Biochemist: The target is a recombinase family protein from Eubacteriales, possibly a single domain of it: MEGQKREWIYCAIDAPEDSGNTLKDQRQQLMDYAEQMGFEIAGSASDTGRQPFWERSGFCEFIESAKNGRTDILLLASLHCIGHTAMQLAQFQAMAGSLGIEVYSPMTGAMQFCQ

The starting design is a 94-residue minibinder: SNIKLSLLKLIEKAIRLMAKLLKLETKAKGKHPKRAAKIRKVLTKAEKILDKAIEVEENSTDKKKIRKYIKKLIKLIKKLTKAVEKYEKEAAND

Here is the predicted structure of the unmutated complex.
Amino acid sequence: MEGQKREWIYCAIDAPEDSGNTLKDQRQQLMDYAEQMGFEIAGSASDTGRQPFWERSGFCEFIESAKNGRTDILLLASLHCIGHTAMQLAQFQAMAGSLGIEVYSPMTGAMQFCQ
Amino acid sequence: SNIKLSLLKLIEKAIRLMAKLLKLETKAKGKHPKRAAKIRKVLTKAEKILDKAIEVEENSTDKKKIRKYIKKLIKLIKKLTKAVEKYEKEAAND
Repeated sequence: MEGQKREWIYCAIDAPEDSGNTLKDQRQQLMDYAEQMGFEIAGSASDTGRQPFWERSGFCEFIESAKNGRTDILLLASLHCIGHTAMQLAQFQAMAGSLGIEVYSPMTGAMQFCQ
Repeated sequence: SNIKLSLLKLIEKAIRLMAKLLKLETKAKGKHPKRAAKIRKVLTKAEKILDKAIEVEENSTDKKKIRKYIKKLIKLIKKLTKAVEKYEKEAAND
């Protein structure tokens, strides 16, 4: 529906391979949360490895959708899916604010960005 | 779990304040390089404390260590808030 918040599901692990099905578990957790919140799923992507978020192919898919479409929410398991340093997370928050994207996790609900 | 959530909420607030300072630094780089450098110094000091807090929130179950970083972040947030207010006021006077 046009007024419903649309979300992108993003899953990530630091390991180069998902030998423990952690990405599948994250995805299921986030899909369940989106259903409970009434979000419309606009897309999903996942990444492995410790490269900065701006170098990750799955994250770049989300960015392209956000730039071109009406993506309202990024849903992730925790900020650690984006990065592990204050500067990376601050850069992410500044970018999300400039795109008008709200960030949610099941643990905290809506995270604040740029304000 | 409540104490870890408290640390996480403080981390989120500190990150939001750092993002504001990044924006203010970028605005200042052209016409106000000395202001940009002062903002960078604040960011560098904050980054050191906040990187450790992020690691503790992710990896630690030691309640004493978690409480230690809650106290450190409360102090840091006060400093970051004052810095944001200062540099927003300076930018508004440009």

How does it sit?

Structural biologist: It binds through two helices. On the first, Leu5, Leu8 and Glu12 meet the target's Met107, Thr108 and Met111, while Ile15, Met18, Ala19 and Leu22 cover the target helix around Ala86 and Ala90. On the second, Asp51, Glu57 and Glu58 hydrogen-bond to the target's Ala86 backbone, His80 and His84, respectively. All structures and binding outcomes here are computed, not measured.

Biochemist: The starting design is our baseline. How does E12R+E58P compare?

Structural biologist: It is predicted to bind comparably. Arg12 trades target Met111 for Phe113 and a hydrogen bond to Thr108, while the second helix loses its bonds to both target histidines. Gains and losses may cancel.

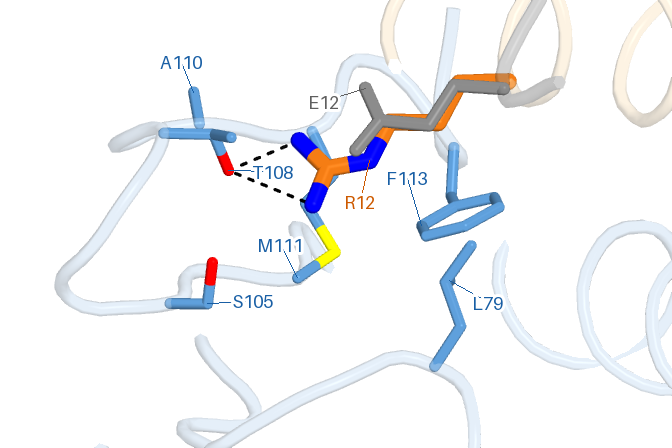
E12R near target Thr108, Met111 and Phe113, with the old side chain gray, the new one orange and target residues blue. In every panel, a dashed line is a polar contact in that particular model; the description keeps to bonds found in a majority of the models.

Biochemist: Should I expect I15W to boost binding?

Structural biologist: No, expect a large decline. Ile15 nestles against target Leu89 and Ala90, and with tryptophan the prediction finds no reliable binding arrangement. The big ring probably doesn't fit.

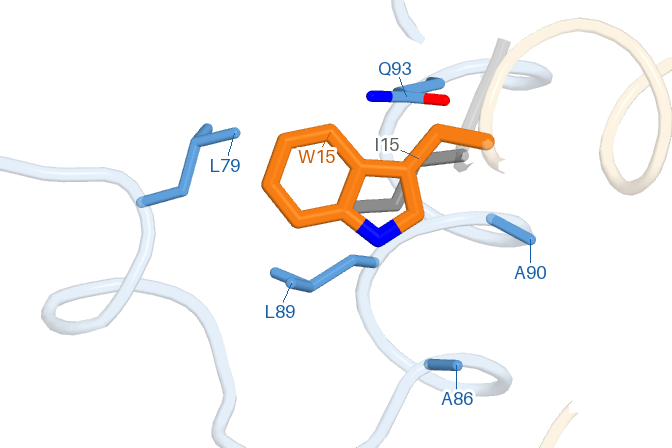
I15W with target Ala86, Leu89 and Ala90.

Biochemist: Which way does D51N+E57I shift affinity?

Structural biologist: Downward, in the prediction. Asn51 keeps aspartate's hydrogen bond to the target's Ala86 backbone, but Ile57 cannot bond to target His80. That loss is a plausible cause, though removing the charge at 51 could also matter.

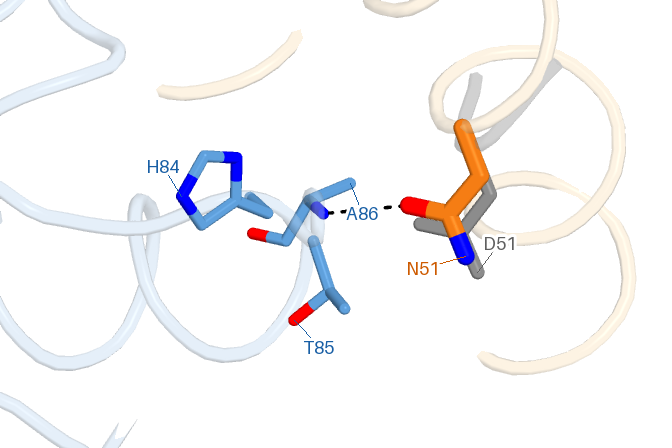
D51N with target His84, Thr85 and Ala86.

Biochemist: Does K9L bind better or worse?

Structural biologist: About the same, computationally. Lys9 has no stable partner, and leucine reaches target Thr108 without evident benefit.

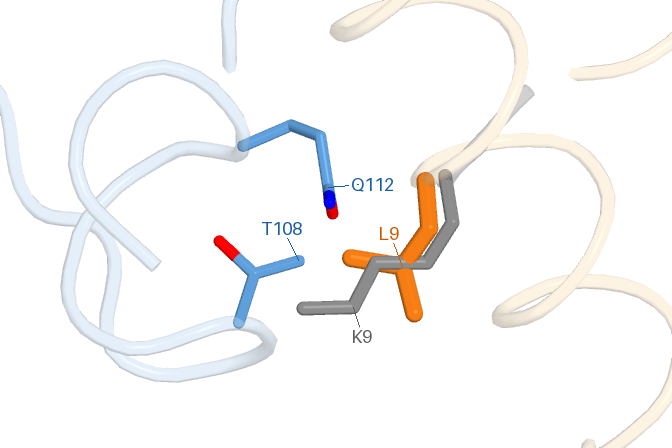
K9L with target Thr108 and Gln112.

Biochemist: Would R16K be preferred over the baseline?

Structural biologist: No, neither is predicted to bind better. Lysine keeps the positive charge on the first helix and exchanges target Gln112 and Gln115 for Phe113, apparently an even swap.

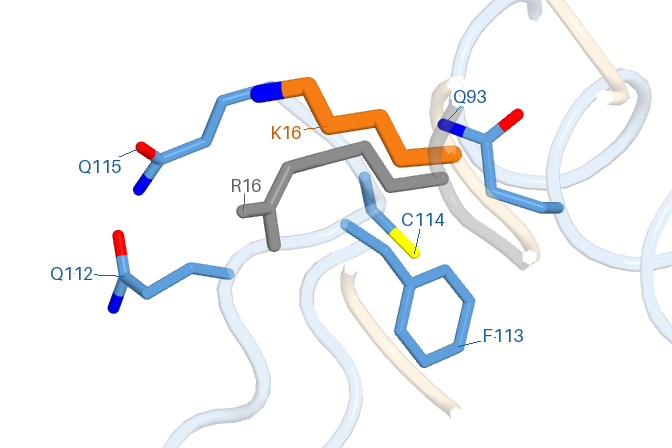
R16K with target Gln112, Phe113 and Gln115.

Biochemist: How does the binder compare following E12I?

Structural biologist: It is predicted to bind better, and becomes the baseline. Isoleucine keeps the contact with target Met111 and adds Leu79. A branched hydrocarbon likely suits this greasy patch better than a charged glutamate.

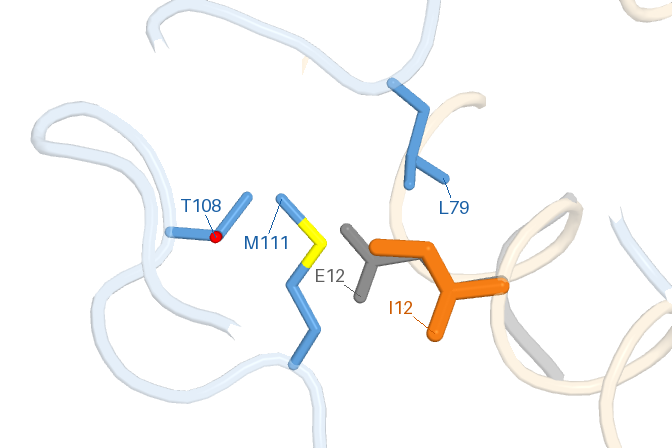
E12I with target Leu79, Thr108 and Met111.

Biochemist: Is a boost likely from E58Y?

Structural biologist: No, expect no change. Tyrosine still rests on target His80. It removes a negative charge near target Asp14 but gives up the hydrogen bond to His84, and those effects may offset each other.

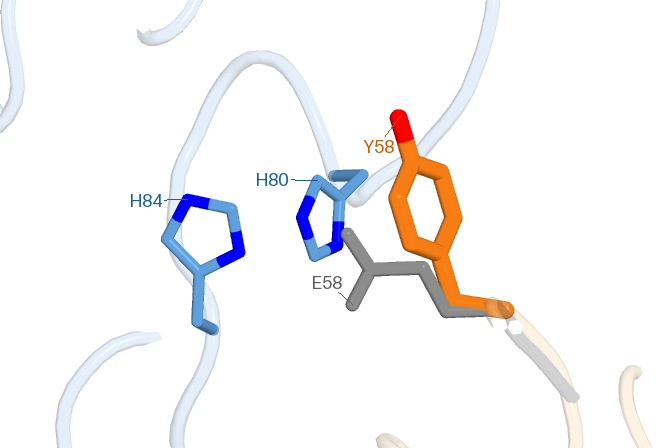
E58Y with target His80 and His84.

Biochemist: Where does M18Y+T26K move affinity?

Structural biologist: Likely upward, and both mutations join E12I in the baseline. Met18 touches target Ala86, whereas Tyr18 spans Ala86 and Ala90, whose small side chains leave room for a ring. Nearby contacts rearrange, with binder Ile54 gaining target Leu89 and binder Glu47 losing Met87. Neither threonine nor lysine at 26 steadily engages the target, so tyrosine is the likelier contributor, but this round doesn't separate them.

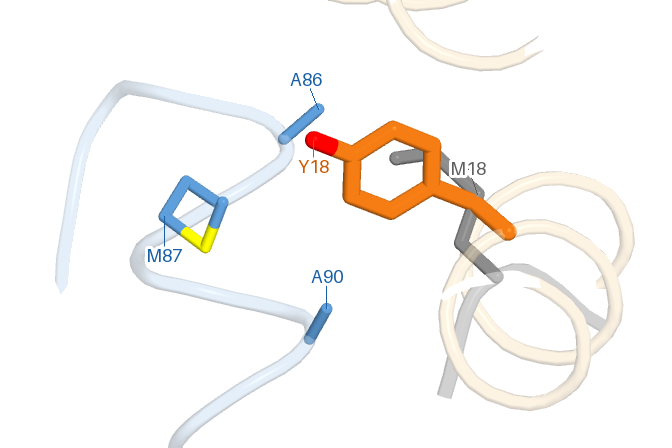
M18Y with target Ala86, Met87 and Ala90.

Biochemist: Suppose I'm considering R16Q+K31A. Better or worse?

Structural biologist: Neither, by prediction. In this baseline Arg16 hydrogen-bonds to the target's Gln112 backbone. Glutamine preserves that bond while swapping target Gln115 for Phe113. Position 31, in a binder loop, has no lasting contact either way.

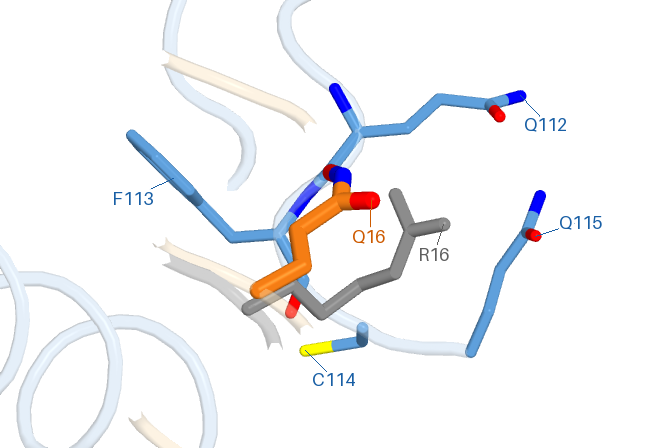
R16Q with target Gln112, Phe113 and Gln115.

Biochemist: Would you pick Y18H+E58D over the baseline?

Structural biologist: No, the baseline is predicted to bind better. The smaller, more polar His18 only grazes target Ala86 and Ala90, and the shorter Asp58 loses the bond to target His84. Other replacements at 58 lose that bond without a net penalty, so I suspect position 18.

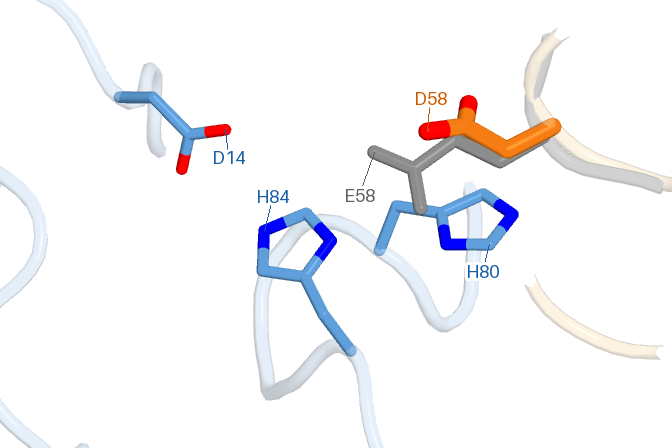
E58D with target Asp14, His80 and His84.

Biochemist: How does R16Q+A19G measure up?

Structural biologist: Its modelled binding is comparable. Gln16 now merely brushes the target around Gln112, and Gly19, lacking alanine's methyl, has little contact with target Ala90. Neither original contact seems essential.

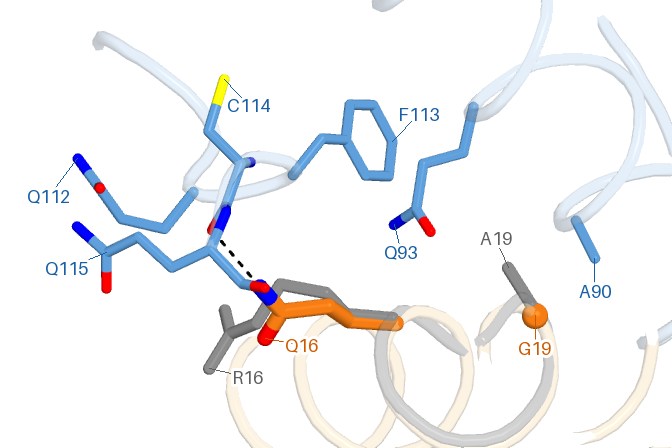
R16Q+A19G with target Ala90, Gln93, Gln112 and Gln115.

Biochemist: Should L50G+E57D strengthen binding?

Structural biologist: No change is expected. Glycine gives up Leu50's contact with target Ala86, but binder Ile54 picks up that residue, perhaps compensating. Asp57, though shorter than glutamate, still hydrogen-bonds to target His80.

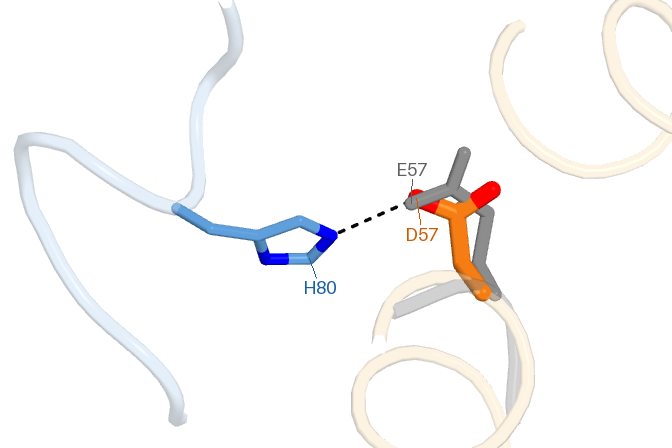
E57D with target His80.

Biochemist: Which direction do you predict for R16D+L22W?

Structural biologist: Neither; affinity is likely unchanged. Asp16 reverses the charge and bonds to target Gln93 in place of the Gln112 backbone. Trp22 extends leucine's contact with target Met87 to Ala90 and Gln91. There seems to be room for a ring here, though the pair gains nothing.

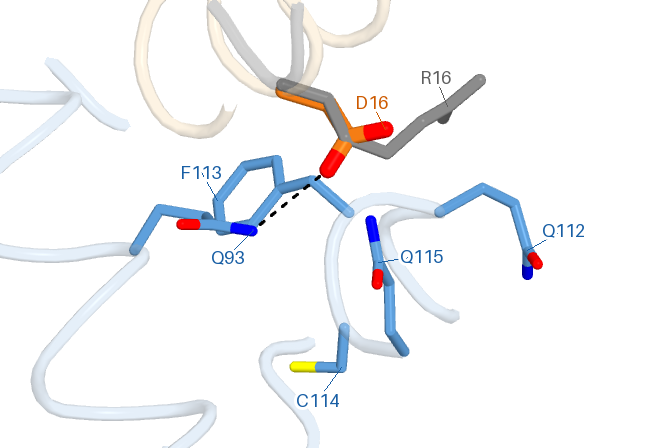
R16D with target Gln93, Gln112 and Phe113.

Biochemist: Is K38R+L43I a better or worse binder?

Structural biologist: About the same, as modelled. Both are conservative swaps on the second helix, at positions with no steady hold on the target before or after.

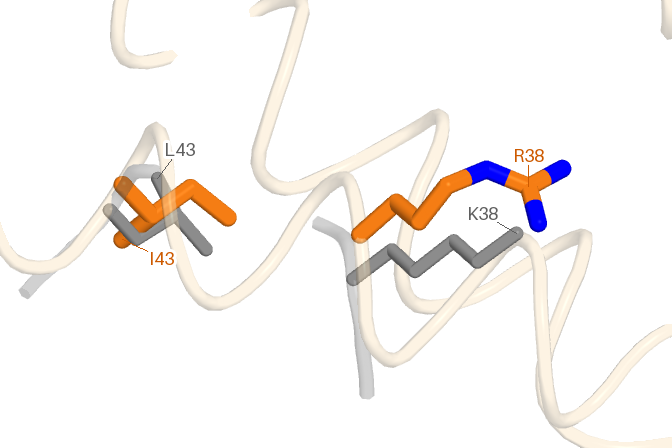
K38R+L43I, with no target residue close enough to be drawn.

Biochemist: Is L50V preferable to the baseline?

Structural biologist: No, they are predicted to bind alike. Valine still reaches target Ala86, so leucine's extra length appears unnecessary.

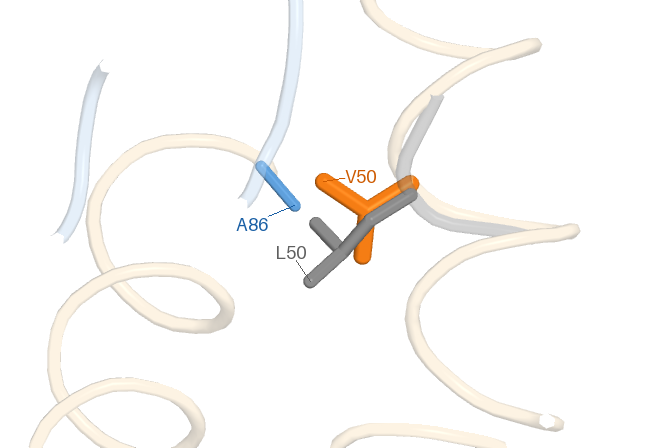
L50V with target Ala86.

Biochemist: And how does Y18H+E57L compare?

Structural biologist: It is predicted to bind worse. His18 keeps target Ala90 but loses Ala86, Leu57 cannot hydrogen-bond to target His80, and binder Ile12 slips off target Leu79. Histidine at 18 and a hydrocarbon at 57 each appear in another weaker pair, so either could be responsible.

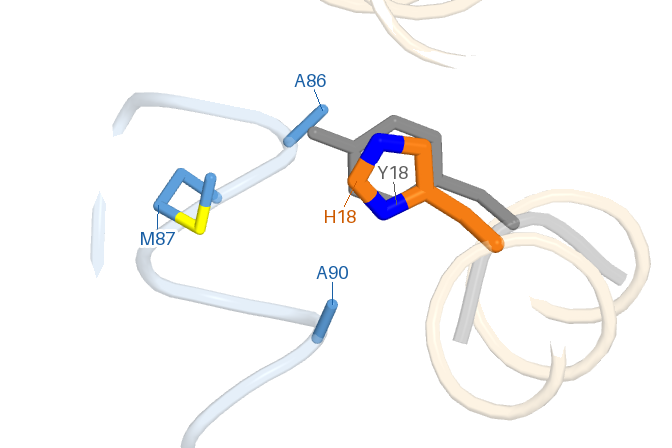
Y18H with target Ala86, Met87 and Ala90.

Biochemist: Which design is best overall?

Structural biologist: The one carrying E12I+M18Y+T26K, which is predicted to bind better than the start, with a confidently modelled interface: SNIKLSLLKLIIKAIRLYAKLLKLEKKAKGKHPKRAAKIRKVLTKAEKILDKAIEVEENSTDKKKIRKYIKKLIKLIKKLTKAVEKYEKEAAND

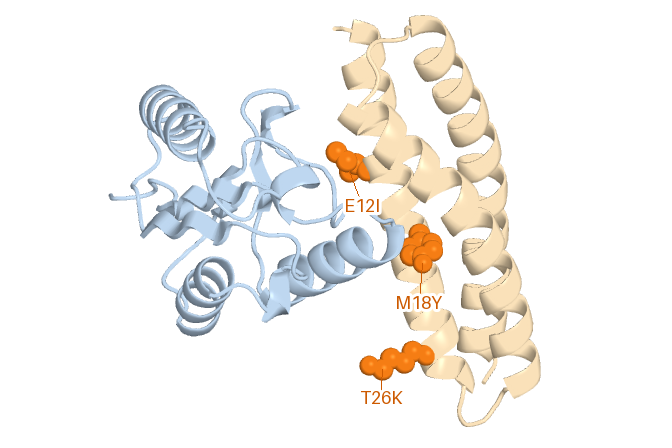
The whole final complex, with the target pale blue, the binder pale orange and side chains that differ from the start as orange spheres.

Biochemist: So what does this target want from a binder?

Structural biologist: The predictions favor a nonpolar face on the first helix: isoleucine at 12 against target Leu79, Met111 and Phe113, a compact hydrophobic side chain such as isoleucine at 15 against Ala86, Leu89 and Ala90, and probably tyrosine at 18 across those two alanines.

On the second helix, they favor keeping Asp51 bonded to the target's Ala86 backbone and an acidic residue at 57 bonded to target His80, although neither is tested alone. Ile54, never varied, lies between them against target His84, Thr85 and Leu89.

Binder positions 9, 16, 19, 22, 50 and 58 accept some substitutions without predicted gain, even where contacts are added. The clearest thing to avoid is tryptophan at 15. More tentatively, the predictions disfavor histidine at 18 and a hydrophobic residue at 57.